Student: The target is the ribonuclease P protein component from Candidatus Moranbacteria: MLTARFRLKNKKNFSKAFRQGKTVSNEALIMKYDEAGAGELKIGFSVGLKYSKKSSERNRVKRWMREAVRPLLGKIKRGYQIIFLVNSKFPYKQMSYSLIKEKLEDLLTRAKLLK

The starting design is an 85-residue minibinder: EENYEYLFSVNGYDVYVDAEDGAILYVANADLSDDADDDEYAKVFLDVLGVSAEDVDVEFTDDFIMAIFPDGSFNLVDKELLKAQ

A model of the two together, with the target as the first chain:
């Protein structure tokens, strides 16, 4: 029954990172990131209506981003809130799991968020 | 007054908003089912905000939906607040 307070904290962390976080991007993905509580790592994945009007396509890309991050979780520096978004100019038909994995690793490397 | 809630009635919803930061705290007559998809969430959320879909960019995460206005401001809501209680 701690869920309401936990949900409010998560919303505030997400909002803060989106509003005032640092941004790096490449052709397919955008990453916003901000300092968070010591030892914490929180990662959100966002896909917009502007990117695709089909919910199945939006959900697939979100799933691909989640799966691409999963093997990296132990290597990512703690103390951050990270948000991955899709660059809406990049066509869905060219998206793939392997491309997303490559572009997501690129962002983490350039932001120096890997241990 | 900074710790007070404001109540807004809009498009059939009663929306409680934090007076300090404008965050949606509660939607008294929220009506989405547990199996609603993101397109259904978007429809309700925009009605709760009293805006048209053409006026904002909409983003979906697993837990949140966000409406981004042309001036860069945004409103973010926990999807749980849009479900029937």
């Amino acid at each position: 029954m701690l869920t309401a307070r936990f949900r409010l904290k998560n919303k505030k962390n997400f909002s803060k990172a989106f509003r005032q976080g640092k941004t790096v991007s490449n052709e397919a993905l955008i990453m916003k990131y901000d300092e968070a509580g010591a030892g914490e790592l929180k990662i959100g994945f966002s896909v917009g209506l502007k990117y695709s009007k089909k919910s199945s396509e939006r959900n697939r890309v979100k799933r691909w981003m989640r799966e691409a991050v999963r093997p990296l979780l132990g290597k990512i520096k703690r103390g951050y809130q990270i948000i991955f978004l899709v660059n809406s100019k990049f066509p869905y038909k060219q998206m793939s799991y392997s491309l997303i994995k490559e572009k997501l690793e690129d962002l983490l490397t350039r932001a120096k968020l890997l241990k | 007054e900074e710790n007070y809630e404001y109540l807004f009635s809009v498009n059939g919803y009663d929306v409680y908003v934090d007076a300090e930061d404008g965050a949606i705290l509660y939607v008294a007559n929220a009506d989405l089912s547990d199996d609603a998809d993101d397109d259904e969430y978007a429809k309700v959320f925009l009605d709760v905000l009293g805006v048209s879909a053409e006026d904002v960019d909409v983003e979906f995460t697993d837990d949140f939906i966000m409406a981004i206005f042309p001036d860069g401001s945004f409103n973010l809501v926990d999807k749980e607040l849009l479900k029937a209680q």

Where do they meet?

Tutor: All structures and binding outcomes here come from computation rather than measurement. The binder's fourth strand pairs with the target's backbone at Val47 and Leu49, while its fifth and sixth strands cover a target helix bearing Lys11, Phe14 and Phe18. Binder aspartates form salt bridges with target Arg7, Arg58, Lys62 and Arg66. Each step modifies the best design so far, called the template.

Student: What does the first step, Asp38Ala/Asp39Asn/Glu59Arg/Phe74Tyr, do?

Tutor: Predicted binding is far weaker, with no reliable pose, so the template stays. The first-helix aspartates give up the charges that pair with target Lys62 and Arg58. Arginine replaces a glutamate hydrogen-bonded to target Ser46 and Gly48, and tyrosine adds a hydroxyl near target Phe18. Making the binder more positive probably suits this basic site poorly.

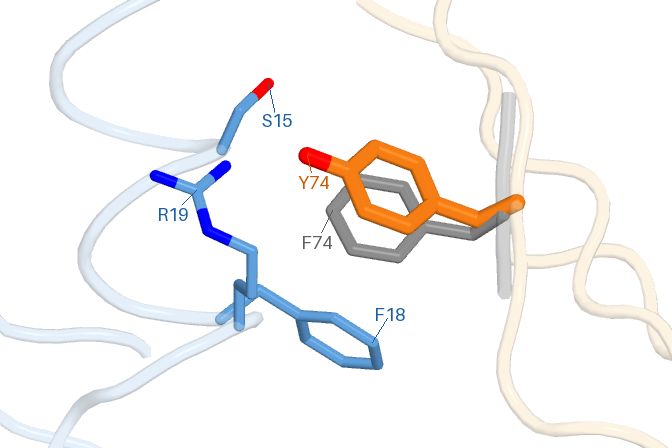
Phe74Tyr on the template's pose near target Ser15, Phe18 and Arg19, with the old side chain gray, the new orange and the target blue. Each close-up shows one of several predicted models, with close polar atoms joined by dashes; the discussion ignores those that don't recur across predictions.

Student: And Ile24Asp/Asp39Tyr/Phe74Tyr/Leu76Tyr?

Tutor: This variant is also predicted to bind far more weakly, and cannot be placed confidently. Binder Ile24 and Leu76 normally make backbone hydrogen bonds to target Lys11, and Leu76 rests against target Phe14. Two tyrosines on the sixth strand may crowd that helix, while Tyr39 cannot keep the salt bridge to target Arg58.

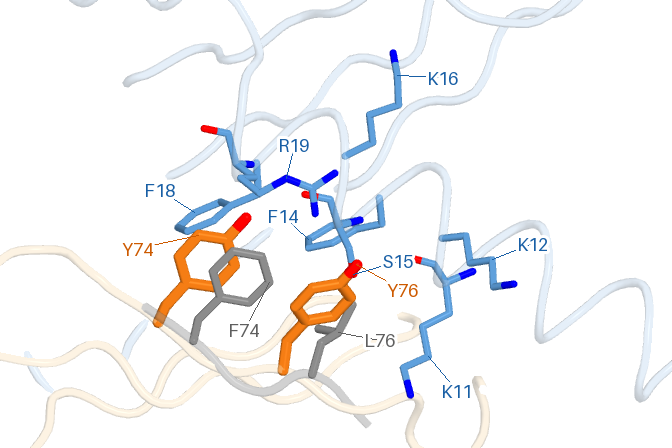
Phe74Tyr/Leu76Tyr on the template's pose, beside target Lys11, Phe14, Phe18 and Arg19.

Student: What about Asp18Asn/Val77Tyr?

Tutor: Predicted binding is stronger, and this becomes the template. Val77 only grazes target Lys11, and neither new residue makes a steady contact, so the effect seems indirect. Binder Asp63 now reaches target Arg7 and Lys9, and binder Thr61 gains a backbone hydrogen bond to target Lys62. Binder Asp78 and Phe64 let go of target Arg7 and Asn10, respectively.

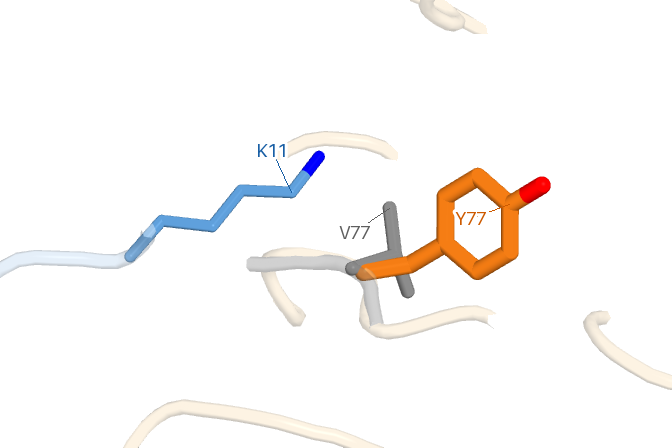
Val77Tyr beside target Lys11.

Student: How does Ala53Glu/Glu59Gln/Phe60Leu/Phe64Met fare?

Tutor: It is predicted to bind more tightly, so all four substitutions join the template. Loop residue Glu53 gains contact with target Leu49. Gln59 keeps the hydrogen bonds to target Ser46 and Gly48 and now touches Leu85. Leu60 retains backbone pairing with target Val47 and contact with Leu49, but leaves Arg58. Met64 covers target Lys9, Lys11 and Phe14, as phenylalanine does.

Binder Ala42 also meets target Leu49, and binder Val56 gains a backbone hydrogen bond to target Lys50. A closer fit around that target loop may explain the gain, though no single substitution can take the credit.

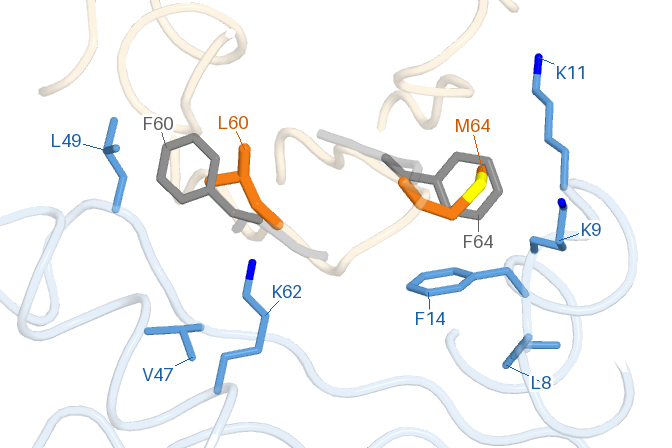
Phe60Leu/Phe64Met among target Lys9, Lys11, Phe14, Val47 and Leu49.

Student: What happens with Tyr41Leu/Glu80Asp?

Tutor: It is expected to be a weaker binder and is not kept. Neither the helix position 41 nor the loop position 80 holds a steady target contact, in template or variant, so the contacts leave this unexplained.

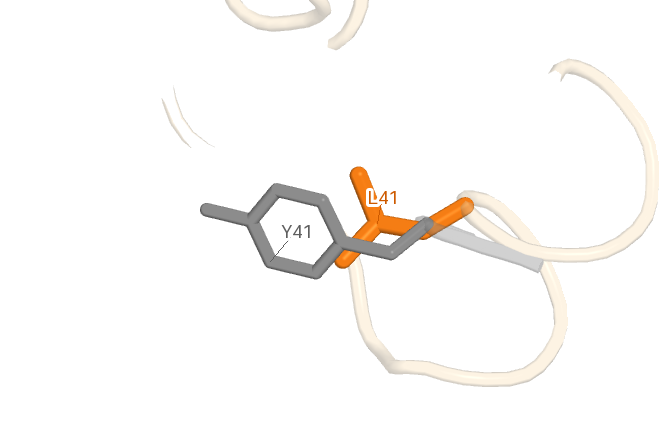
Tyr41Leu, with no target residue close enough to draw.

Student: And Phe74Met/Asn75Leu, on the sixth strand?

Tutor: Predicted binding is much weaker, with no dependable pose. The template's Phe74 lies against target Ser15, Phe18 and Arg19, whereas its Asn75 has no steady partner. Flexible methionine may be a poor replacement for a flat ring there.

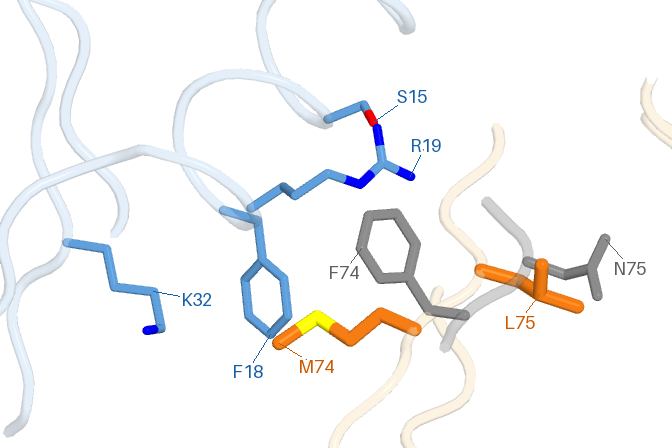
Phe74Met/Asn75Leu on the template's pose, near target Ser15, Phe18, Arg19 and Lys32.

Student: What does Asp21Ser/Phe74Met give?

Tutor: Again, far weaker predicted binding and an uncertain placement. Binder Asp21 sits in a loop without lasting target contact. Suspicion therefore falls on the change shared with the previous step, losing the ring against target Phe18, although it is not isolated.

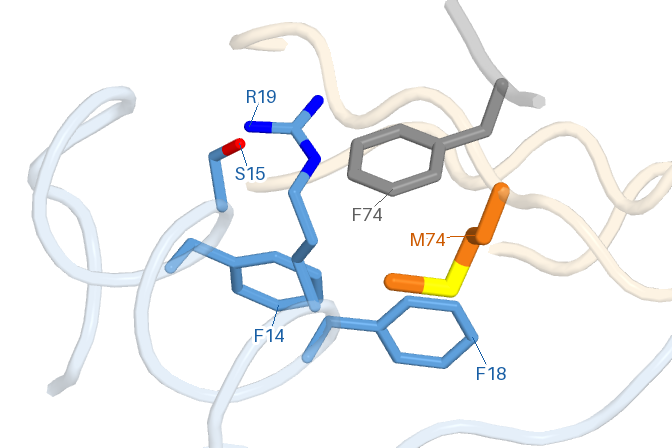
Phe74Met on the template's pose, facing target Phe14, Ser15, Phe18 and Arg19.

Student: How about Asp38Ser/Gln59Glu?

Tutor: The pair is predicted to bind far more weakly, and no clear pose emerges. Serine lacks the charge for Asp38's salt bridge to target Lys62. Glu59 hydrogen-bonds to target Ser46 and Gly48 in earlier templates, so the lost bridge seems the likelier cause, though glutamate might sit less comfortably beside target Leu85.

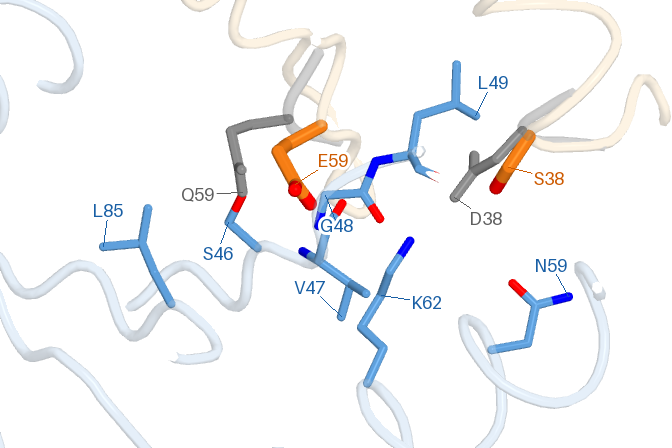
Asp38Ser/Gln59Glu on the template's pose, with target Ser46, Gly48, Lys62 and Leu85.

Student: And Asn18Asp/Ala23Val?

Tutor: This is expected to be a much weaker binder, without a reliable pose. Neither position steadily touches the target in the template, so direct contacts offer no explanation. It does reverse one substitution from the third step.

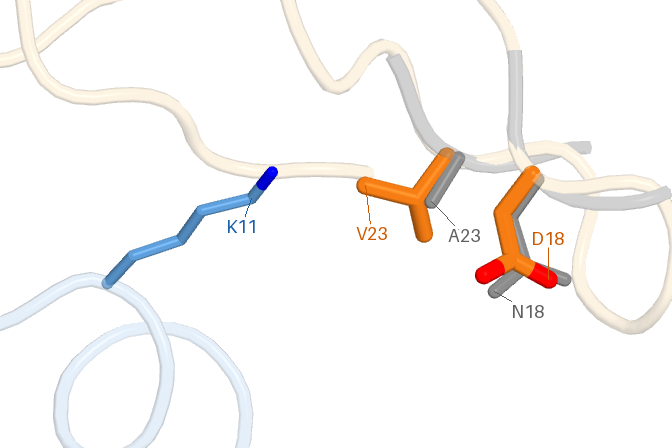
Asn18Asp/Ala23Val on the template's pose, near target Lys11.

Student: What comes of Asp38Gly/Glu54Lys/Leu60Met/Leu76Lys?

Tutor: Predicted binding is far weaker, and the arrangement is uncertain. Glycine removes the bridge to target Lys62 and may loosen the binder's helix. Lys76 puts positive charge where leucine nestles against target Lys11, Phe14 and Ser15, and Lys54 adds more near target Lys50. Met60 alters a contact with target Leu49. Any of these could contribute.

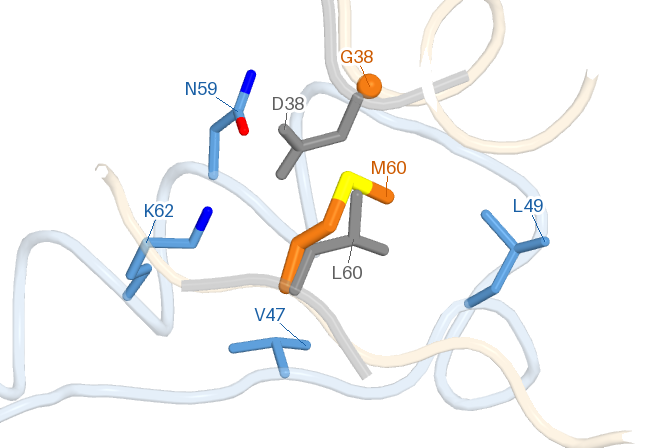
Asp38Gly/Leu60Met on the template's pose, with target Val47, Leu49, Asn59 and Lys62.

Student: What about Asn18Asp/Val48Ile?

Tutor: It is predicted to bind much more weakly. Neither position has a steady target contact before or after, yet the interface shifts. Binder Asp63 loses target Arg7 and Lys9, and binder Asp62 loses target Met1. Binder Asp78 and Glu80 touch Arg7 instead, and binder Met64 meets target Asn10. This partly undoes the third step's rearrangement, suggesting that Asn18, on the second strand, indirectly helps position the Asp63 loop.

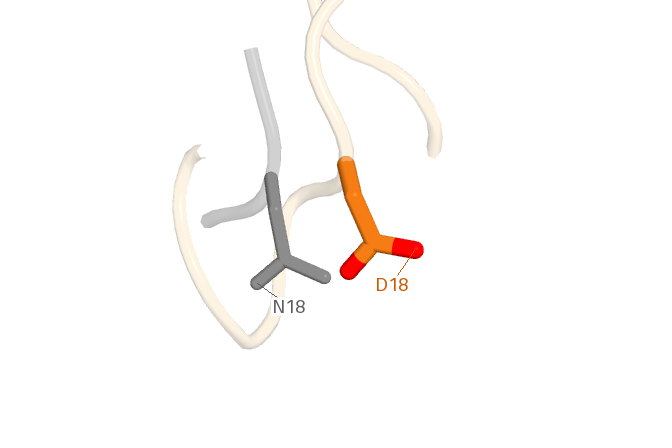
Asn18Asp, with no target residue near enough to show.

Student: And Asp37Ile/Ala42Lys/Asp62Asn/Phe74Met?

Tutor: A far weaker binder is expected, with no trustworthy pose. Binder Asp37 only brushes target Ser55, but Lys42 puts a long, charged chain where alanine meets target Leu49. Asn62 forfeits the salt bridge to target Arg66, and Met74 again removes the ring beside target Phe18.

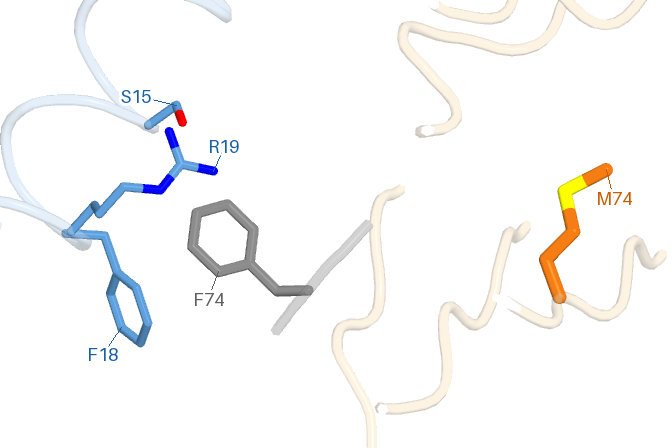
Phe74Met on the template's pose, beside target Ser15, Phe18 and Arg19.

Student: How does Asn18Asp/Phe74Met compare with the template?

Tutor: Its predicted binding is far weaker, and its placement is unresolved. It may combine an indirect cost at binder position 18 with poorer packing against the target helix at binder position 74.

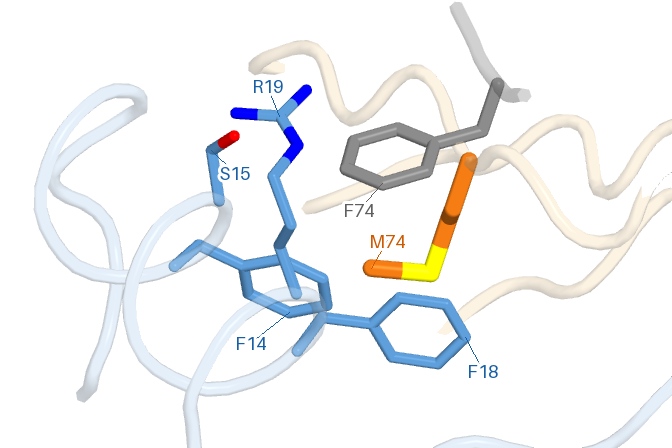
Phe74Met on the template's pose, near target Phe14, Ser15, Phe18 and Arg19.

Student: What does Glu53Gln/Glu54Gln/Val58Gln/Thr61Trp do?

Tutor: That design is predicted to bind far more weakly and lacks a convincing pose. Binder Glu53 and Val58 normally lean on target Leu49, while binder Glu54 skims target Lys50. Polar Gln58 may suit the leucine poorly, and tryptophan probably overfills Thr61's space among target Phe14, Phe45 and Ser46.

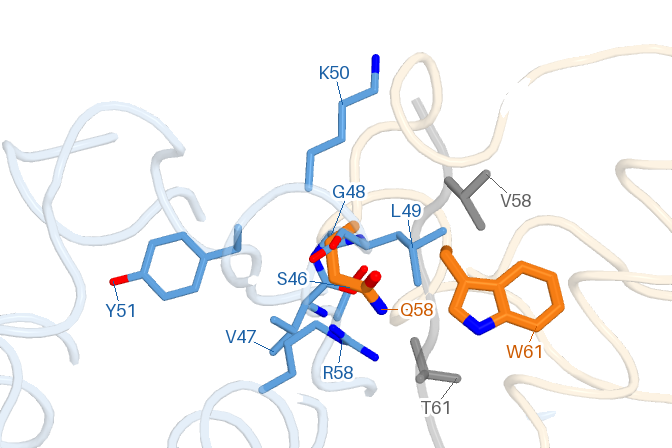
Val58Gln/Thr61Trp on the template's pose, along target Ser46, Val47, Gly48 and Leu49.

Student: And Glu53Ile/Val58Ser?

Tutor: Predicted binding is much weaker, with no settled pose. Both original residues touch target Leu49, and Val58 also pairs with its backbone. Serine could still make that hydrogen bond, but it offers less nonpolar surface and favors strands less than valine, which may undermine the pairing.

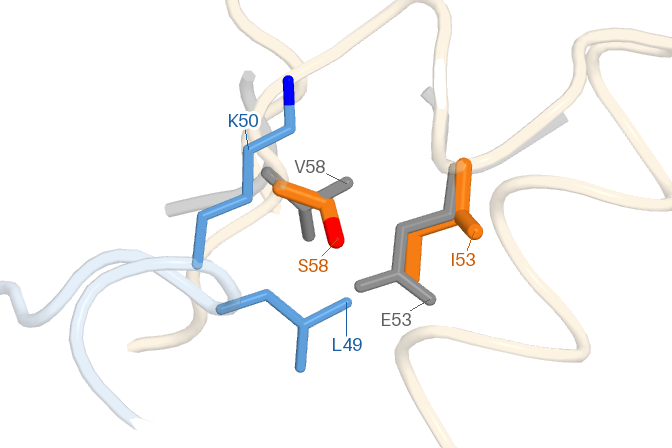
Glu53Ile/Val58Ser on the template's pose, beside target Leu49 and Lys50.

Student: What about Asp38Val/Asp39Glu/Asp62Ile/Phe74Ile?

Tutor: It is expected to be a far weaker binder and cannot be positioned reliably. Val38 and Ile62 cannot form the salt bridges to target Lys62 and Arg66. Glu39 keeps the charge facing target Arg58 but lengthens its reach, and branched Ile74 may fit the target helix worse than a ring.

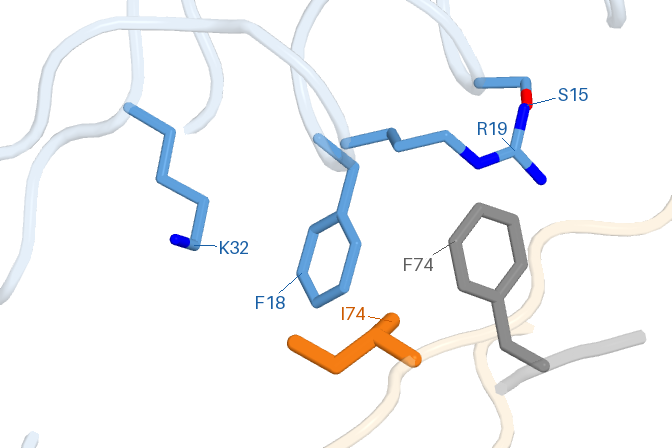
Phe74Ile on the template's pose, with target Ser15, Phe18, Arg19 and Lys32.

Student: Which design comes out best overall?

Tutor: The template from the fourth step, carrying Asp18Asn/Ala53Glu/Glu59Gln/Phe60Leu/Phe64Met/Val77Tyr. It has a confidently modelled interface and is predicted to bind far more tightly than the start: EENYEYLFSVNGYDVYVNAEDGAILYVANADLSDDADDDEYAKVFLDVLGVSEEDVDVQLTDDMIMAIFPDGSFNLYDKELLKAQ

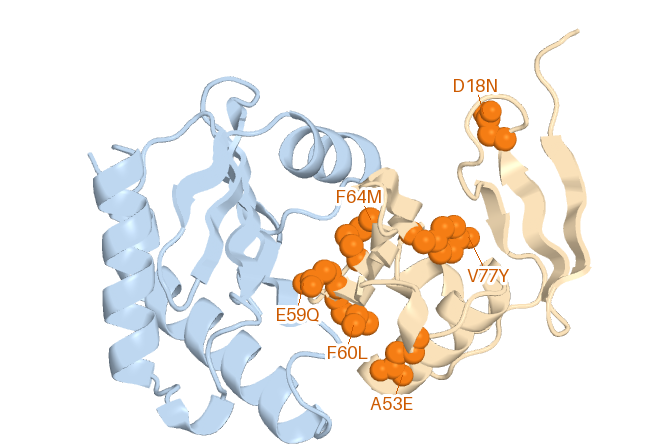
The final complex, with the target pale blue, the binder pale orange and the substituted side chains as orange spheres.

Student: So what does this target want from a binder?

Tutor: The predictions favor three features. One is a strand paired with target Val47 and Leu49, with nonpolar side chains at binder positions 58 and 60, a hydrogen-bonding glutamine at 59 and a compact threonine at 61. Another is a hydrophobic face over target Phe14 and Phe18, built from binder Met64, Met66, Ile68, Phe74 and Leu76. The third is a set of aspartates at binder positions 38, 39, 62 and 63, matching target Lys62, Arg58, Arg66 and Arg7, respectively. Binder Asn18 also appears worth keeping, despite making no steady contact.

They disfavor removing those acids, adding positive charge near the site, replacing binder Phe74, making position 58 polar or enlarging 61. Since every step combines substitutions, these preferences for individual residues remain inferences.